Designing a small binder for a bacterial VOC domain-containing protein

The site on this bacterial VOC domain-containing protein poses a mixed chemical problem. A helix with small nonpolar side chains and a histidine lies beside a strand with exposed backbone groups, and acidic residues sit among the hydrophobic ones. A binder has to cover the greasy surface while accommodating the polar groups it buries along the way.

The target sequence is: MKAGHIELPVSDPVRSMKFYTEVLGFKLDVNQDNRFIWLTSNGYTLLLRPGKPATGDFSASPNLCLYVADVAGAVHRLAAHGVQLIEHSSCIHFRDPDGHWFQVANPGDDHSSDAASGA

The starting design, a 92-residue minibinder, is: GGYTLNKPFRARAINKKTGKKAVIEIVEAAEFKGEPTFLVRIKEENDYPYYSAMNESQLKEFFKKYTAEPENFGILRDEKGKERVLKLEDFQ

Modelled complex:
Amino acid sequence: MKAGHIELPVSDPVRSMKFYTEVLGFKLDVNQDNRFIWLTSNGYTLLLRPGKPATGDFSASPNLCLYVADVAGAVHRLAAHGVQLIEHSSCIHFRDPDGHWFQVANPGDDHSSDAASGA
Amino acid sequence: GGYTLNKPFRARAINKKTGKKAVIEIVEAAEFKGEPTFLVRIKEENDYPYYSAMNESQLKEFFKKYTAEPENFGILRDEKGKERVLKLEDFQ
Repeated sequence: MKAGHIELPVSDPVRSMKFYTEVLGFKLDVNQDNRFIWLTSNGYTLLLRPGKPATGDFSASPNLCLYVADVAGAVHRLAAHGVQLIEHSSCIHFRDPDGHWFQVANPGDDHSSDAASGA
Repeated sequence: GGYTLNKPFRARAINKKTGKKAVIEIVEAAEFKGEPTFLVRIKEENDYPYYSAMNESQLKEFFKKYTAEPENFGILRDEKGKERVLKLEDFQ
């Protein structure tokens, strides 16, 4: 078996396409009728498709970690776009418009694994 | 951006509405539309810390929600190397 992509249900595919490309820096690969949005980041593939995501806390939900060289600068840029960021156990979490969870981290720091106090 | 925060600003506070204790920090600076914007870290009692971006006017409005005491002053440096001291009274 080979991993293909991760699929995210979104309430407004066009709104989410703009957020993922303009704020998160994903590249648009294919837009199928403004309903199925294929995105890439350095070979990683996301599909945004119509649906209603379940709400949940970041500790009980999948988190997609976005690597950056300058975490503080990325946090500031995200906050300037109106994204609320939460700190827990030295990790920075945030949500997309539909509540899908992300992290921002430096790849050098991520190698020490998640040191969360539980979950 | 065009600004660097050489020294973070920190204050201890109490939320006037809820009575919760808080720590409010300015931890980063950048430039937006020719003026400084600040990355503010807020840790209220029993909540996760969170970050918000604010300009000086937004910080002044934000601090109205709190009774605050400074723990230090911040130092903001522009691209030309000119430094400015950030004090709690600048946001009240």

Every structure and outcome described here is a computed view of the interface, and none is a laboratory measurement.

At the start, the binder's fifth strand pairs with the target's strand at L85 and E87, while side chains from its fourth and fifth strands reach the target helix between V75 and A80. Each round mutates the current lead, the best design up to that point, and is compared with it.

Round 1 makes three mutations to the starting design: T37→S, P49→A and Y50→R. Binder T37, on the fourth strand, only grazes target H76. On the fifth strand, P49 rests against target E87 and shares a backbone hydrogen bond with it, and Y50 lies against target Q84. Against the starting design, the trio likely wins on binding by a wide margin, and it becomes the current lead. S37 now hydrogen bonds to H76, A49 keeps the backbone bond, and R50 brushes target L85 and I86. Binder E28 also settles against target A72, close to the like-charged D70. The new hydrogen bond may help, as may removing a proline from a pairing strand, but no single mutation can be credited.

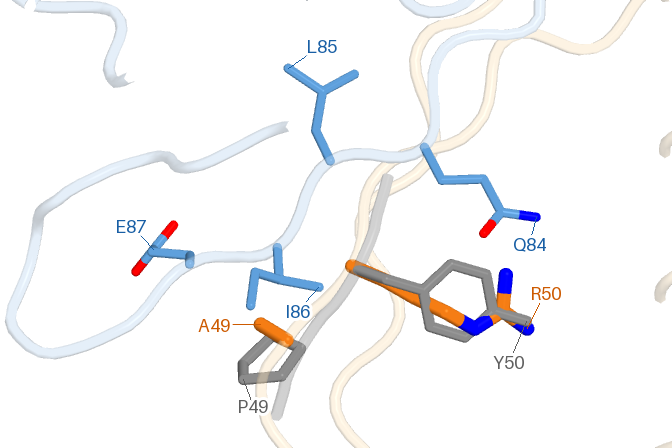
P49→A and Y50→R near target Q84, L85, I86 and E87, with old side chains in gray, new ones in orange and target residues in blue. Here and below, any dashes link polar atoms that lie close in one sampled model; some don't hold up in repeat predictions, and the text doesn't count them.

Round 2 tries A49→I, where the binder's alanine meets target E87 through the backbone alone. Should A49→I be adopted, the target is predicted to be held about as tightly, so the lead keeps its alanine. Isoleucine preserves the backbone bond and adds side-chain contact with E87, while binder R50 leans onto target I86. The added nonpolar surface probably earns little against a charged residue.

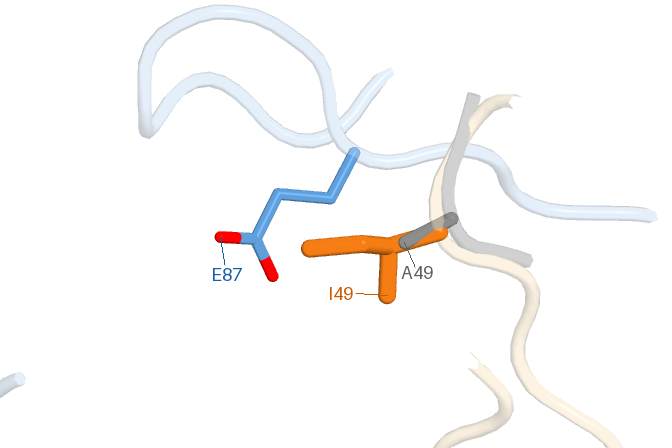
A49→I beside target E87.

Round 3 tries R41→E on the binder's fourth strand, where the arginine forms a salt bridge with target E87. What R41→E produces in the prediction is much weaker binding, and the lead stays as it is. The new glutamate sits close to E87, and binder Y51 loses its contact with target I92, although R50 gains one with I86. Exchanging attraction for repulsion between two carboxylates is the likely cause.

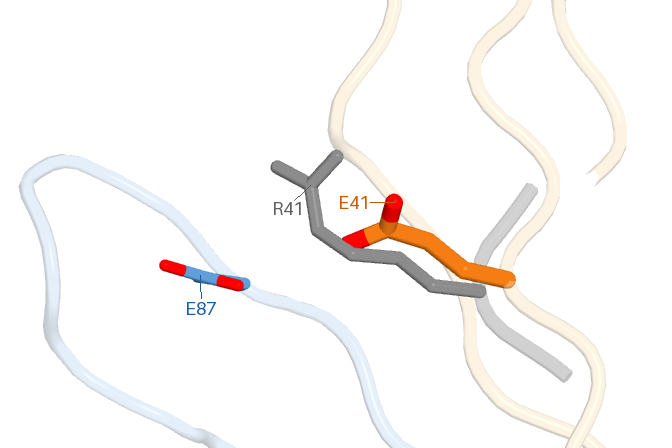
R41→E beside target E87.

Round 4 tests A49→L, again replacing the alanine whose backbone bonds to target E87. Against the current lead, A49→L likely loses on binding, and it is set aside. Like isoleucine, leucine keeps the backbone bond, touches E87 and brings binder R50 onto target I86. This time, however, the salt bridge from binder R41 disappears, along with the contact between binder Y51 and target I92. Since isoleucine is the same size and is tolerated, shape seems to matter: leucine branches farther from the backbone and may disturb the arrangement around E87.

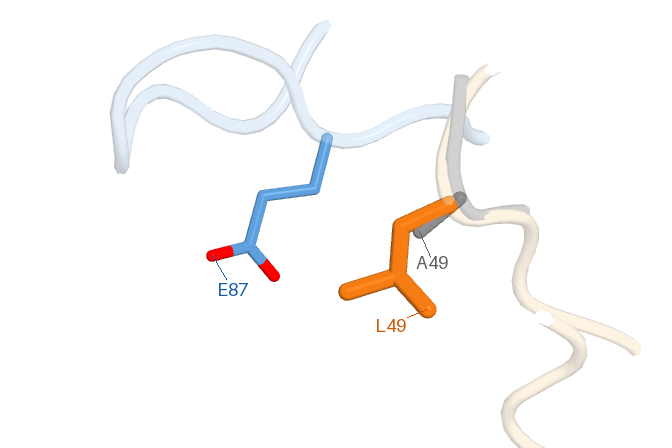
A49→L beside target E87.

Round 5 combines A49→G, Y51→F and A53→M along the binder's fifth strand. A49 supplies its backbone bond to target E87, and A53 nestles against target A79 and A80. Y51 covers target V75, L85 and I92, pairs with the L85 backbone and hydrogen bonds to E87. Should these mutations be adopted, the target is expected to be held far more weakly, so none is kept. The variant cannot be placed reliably on the target, leaving no contacts to read. Glycine could loosen the strand, phenylalanine lacks tyrosine's hydroxyl, and methionine could crowd the helix, but their effects cannot be separated.

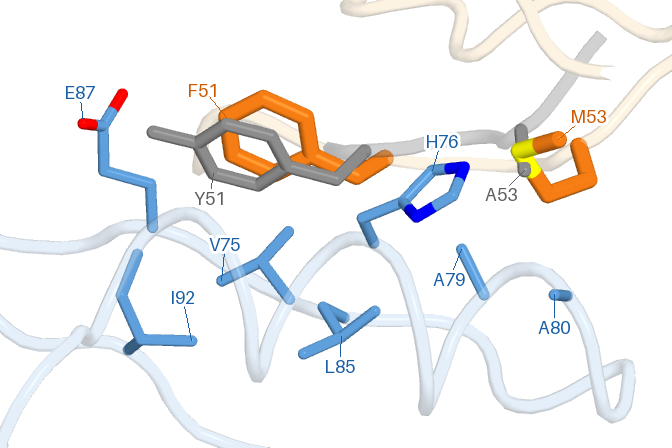
Y51→F and A53→M among target V75, H76, A79, A80, L85, E87 and I92.

Round 6 tries R41→D, replacing the binder's salt-bridge partner for target E87 with a short acid. What R41→D produces is much weaker predicted binding, and arginine stays. No dependable binding geometry emerges. The result agrees with the glutamate variant and suggests that negative charge is unwelcome here at either side-chain length.

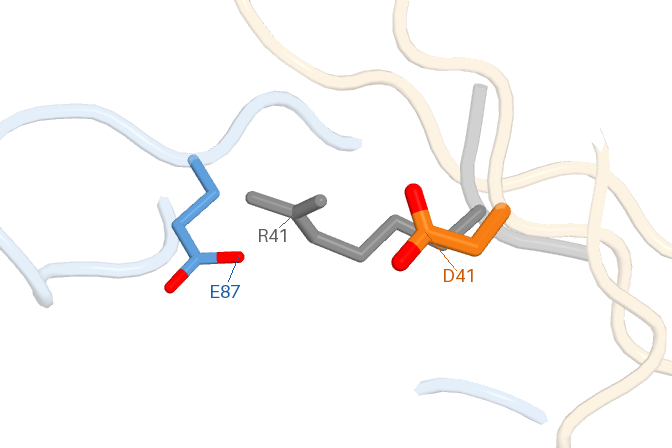
R41→D beside target E87.

Round 7 tests Y48→M in the binder loop leading into the fifth strand, where the tyrosine lies against target F58, I86 and H88. Against the current lead, Y48→M likely ties on binding, and the lead retains tyrosine. Methionine reaches the same target residues. This patch appears to need a sizeable, mostly nonpolar side chain, with no particular demand for a ring or a hydroxyl.

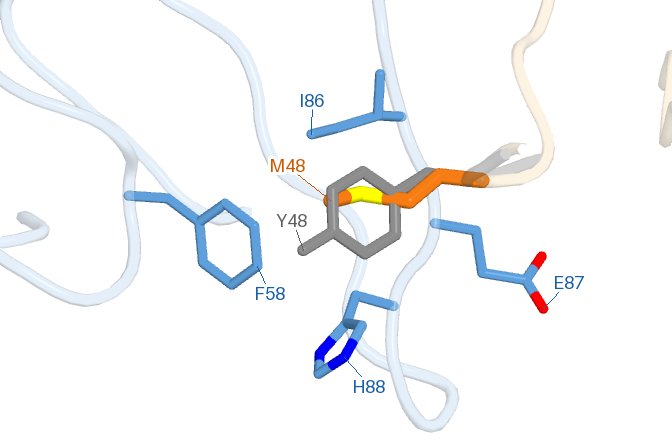
Y48→M near target F58, I86, E87 and H88.

Round 8 tries R41→A, trimming the binder arginine that pairs with target E87 to a methyl group. Should R41→A be adopted, the modelled target will be held more weakly, so it is not carried forward. Alanine makes no lasting contact with the target. As with glutamate, binder Y51 slips off target I92 while R50 gains I86. The loss is smaller than with either acid, which suggests that the salt bridge has value of its own and that repulsion adds a further penalty.

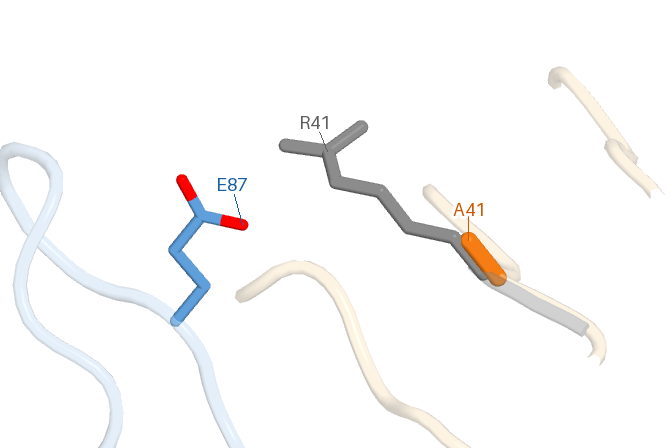
R41→A beside target E87.

Round 9 brings together A29→L, L39→F and S52→P. Binder A29, on the third strand, skims target H76; L39, on the fourth, sits against target V75 and H76; and S52, on the fifth, just reaches target A79. What this set produces is far weaker computed binding, and the lead is unchanged. The prediction finds no convincing placement. Proline removes a backbone hydrogen-bond donor from the pairing strand, and the other two mutations add bulk near the helix, so any of them could contribute.

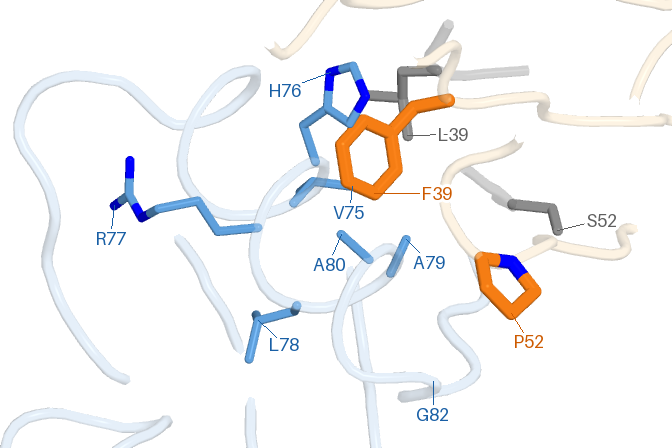
L39→F and S52→P, laid onto the earlier design's pose, near target V75, H76, R77, L78, A79, A80 and G82.

Round 10 takes A29→L alone, at the binder position that lightly touches target H76. Against the current lead, A29→L likely loses on binding, and alanine stays. Leucine touches H76 just as lightly, so the contacts do not explain the loss. The drop is smaller than in round 9, implying that the other mutations there add to the damage.

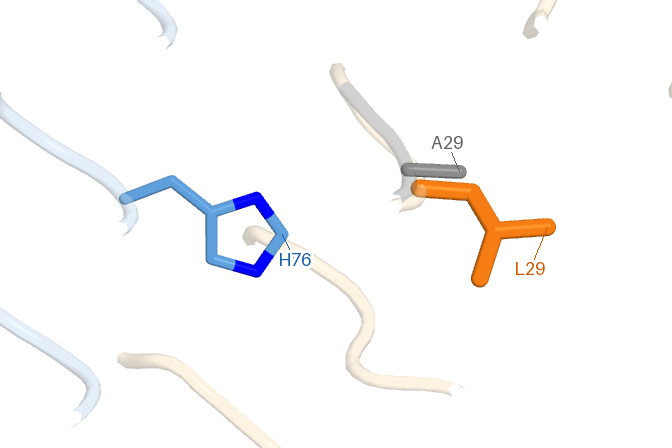
A29→L beside target H76.

Round 11 combines A29→T, S37→I and R41→E. Binder A29 skims target H76, S37 hydrogen bonds to that histidine, and R41 bridges to target E87. Should all three be adopted, the target is predicted to be held much more weakly, and the set is dropped. Its position on the target is uncertain. Isoleucine cannot reproduce serine's side-chain hydrogen bond, but R41→E carries a large penalty by itself, so this round says little about positions 29 and 37.

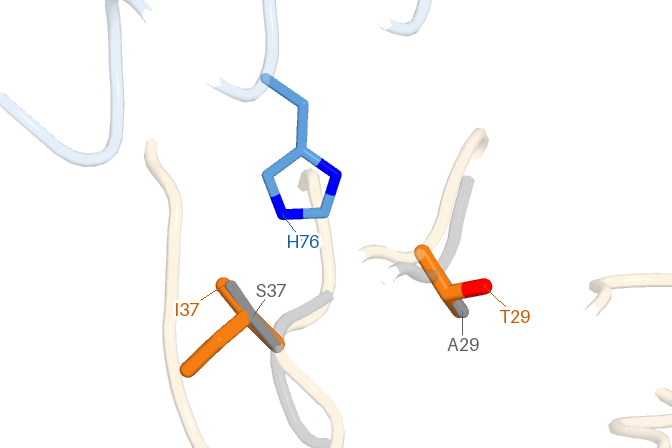
S37→I and A29→T, laid onto the earlier design's pose, near target H76.

Round 12 tries L39→Y, where the binder's leucine fits against V75 and H76 of the target helix. What L39→Y produces is a large predicted weakening of binding, and leucine is retained. The variant has no well-defined docking arrangement. A plausible reading is that a long, rigid ring with a polar tip does not fit the space that leucine fills.

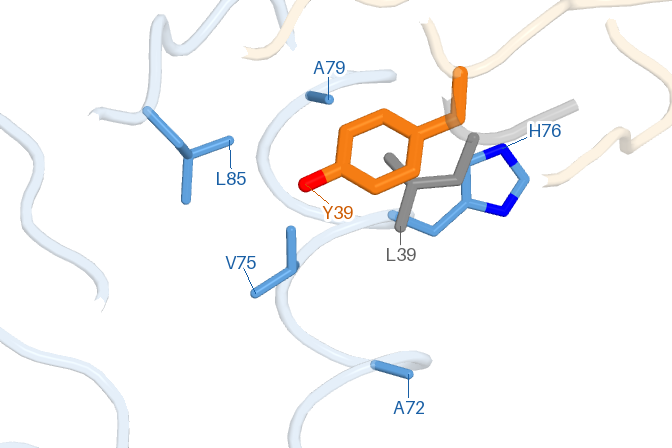
L39→Y among target A72, V75, H76, A79 and L85.

Round 13 makes E28→R, Y51→E and S52→A. Binder E28, on the third strand, touches target A72 and H76, hydrogen bonds to H76 and lies near the acidic D70. Y51 spans target V75, L85 and I92 and hydrogen bonds to L85 and E87, while S52 grazes target A79. Against the current lead, this combination likely loses heavily on binding, and it is not kept. R28 preserves the helix contacts, adds target G73 and removes the like-charge pairing, and A52 still grazes A79. E51 keeps V75 and the backbone bond, but gives up side-chain contact with L85 and I92 and puts a negative charge where tyrosine bonded to E87. That makes Y51→E the chief suspect, though it is not tested alone.

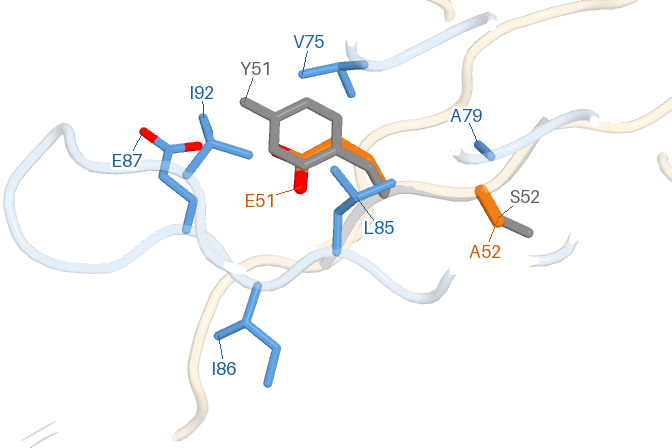
Y51→E and S52→A near target V75, A79, L85, I86, E87 and I92.

Round 14 tests L39→H, putting a smaller ring in place of the binder leucine that meets target V75 and H76. Should L39→H be adopted, the target is expected to be held far more weakly, so the lead stands. Again no trustworthy complex is obtained. Histidine is flat and polar, and probably a poor substitute for an aliphatic side chain against valine.

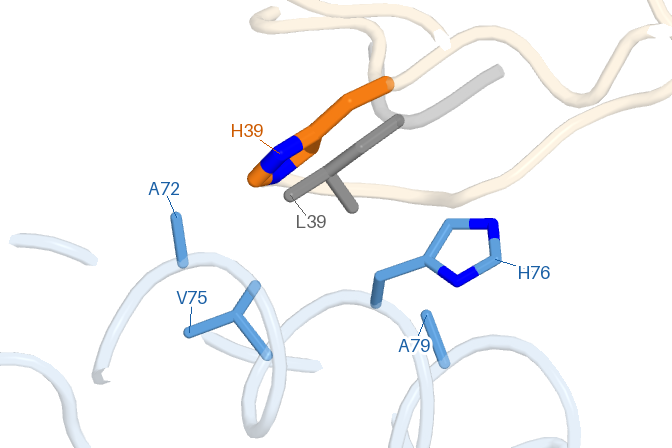
L39→H among target A72, V75, H76 and A79.

Round 15 tries E28→H. The binder's glutamate rests on target A72 and H76 and hydrogen bonds to H76, with target D70 nearby. What E28→H produces is tighter predicted binding, and this variant becomes the current lead. Histidine keeps the hydrogen bond and the helix contacts, extends to target G73 and no longer sets a negative charge beside D70. Relief of repulsion and better coverage of the helix probably both contribute. Arginine makes similar contacts in round 13, where the accompanying mutations may have hidden a benefit.

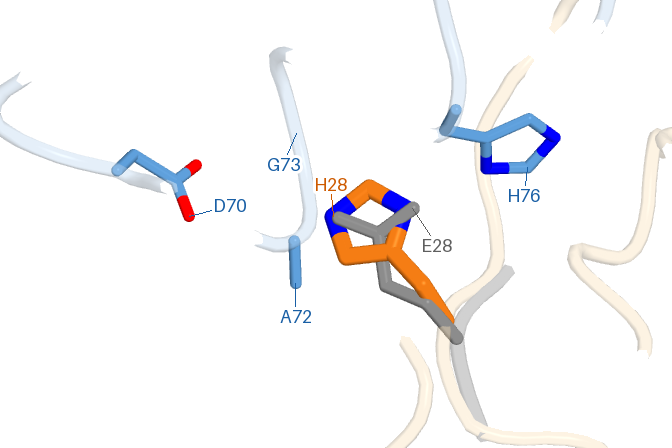
E28→H near target D70, A72, G73 and H76.

Round 16 combines H28→Y, L39→Y and Y51→L. Binder H28 covers target A72, G73 and H76 and hydrogen bonds to H76, while L39 meets V75 and H76. Y51 lies across target V75, L85 and I92, with hydrogen bonds to L85 and E87. Against the current lead, these mutations likely lose on binding by a wide margin, and none is carried forward. The binder's placement is unresolved. L39→Y alone causes a large drop in round 12 and could account for this one, leaving the other two mutations unjudged.

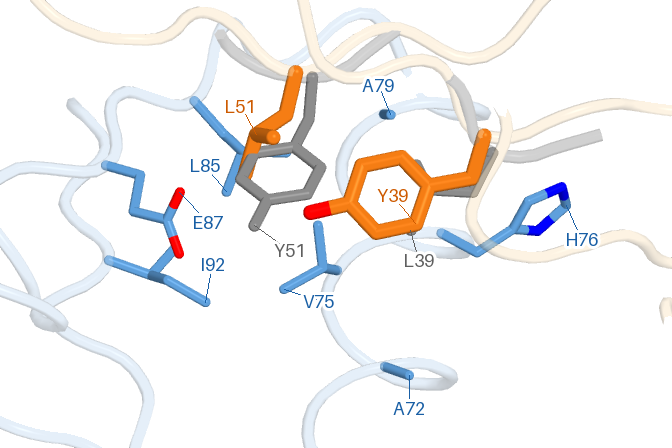
Y51→L and L39→Y among target A72, V75, H76, A79, L85, E87 and I92.

Round 17 tries L39→V, shortening the binder side chain that lies against target V75 and H76. Should L39→V be adopted, the target is predicted to be held more weakly, so leucine stays. Valine still touches H76 but no longer reaches V75, and binder H28 loses target G73. The penalty is milder than for tyrosine or histidine, suggesting that valine has suitable chemistry but too little reach.

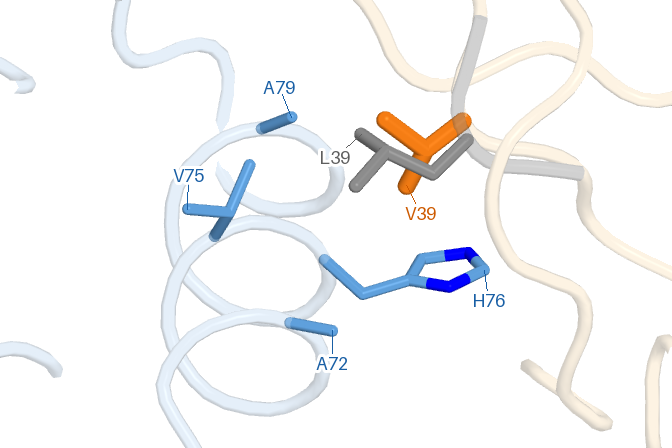
L39→V among target A72, V75, H76 and A79.

The best design overall is the lead from round 15, which carries E28→H, T37→S, P49→A and Y50→R. Its interface is modelled with confidence, and its predicted binding is far better than that of the starting design.

Its sequence is: GGYTLNKPFRARAINKKTGKKAVIEIVHAAEFKGEPSFLVRIKEENDYARYSAMNESQLKEFFKKYTAEPENFGILRDEKGKERVLKLEDFQ

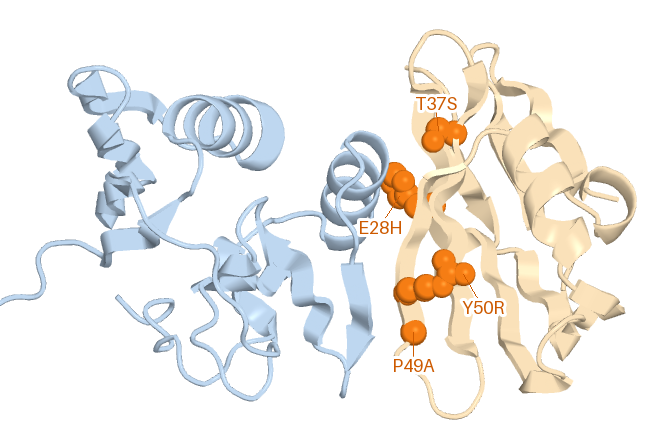
The whole final complex, with the target in pale blue, the binder in pale orange and the side chains that differ from the start as orange spheres.

Along the target's strand, the predictions favor backbone pairing from binder positions 49 and 51, supported by arginine at 41 opposite target E87. Alanine or isoleucine suits position 49. Position 48 accepts tyrosine or methionine against target F58, I86 and H88. Tyrosine is the safest choice at 51 because it combines nonpolar coverage with a hydrogen bond to E87, although its replacements are tested only in combinations.

On the target's helix, the predictions favor leucine at binder position 39 against V75 and H76, and histidine at 28 to cover A72 and G73 and bond to H76. Binder S37 also bonds to H76, F32 rests on H76 and A80, and A53 fits against A79 and A80, though none of these is tested alone. The changes to avoid are removing the arginine at 41, especially for an acid, placing an acid at 28 near target D70, putting a ring or a shorter side chain at 39, and introducing leucine at 29 or 49.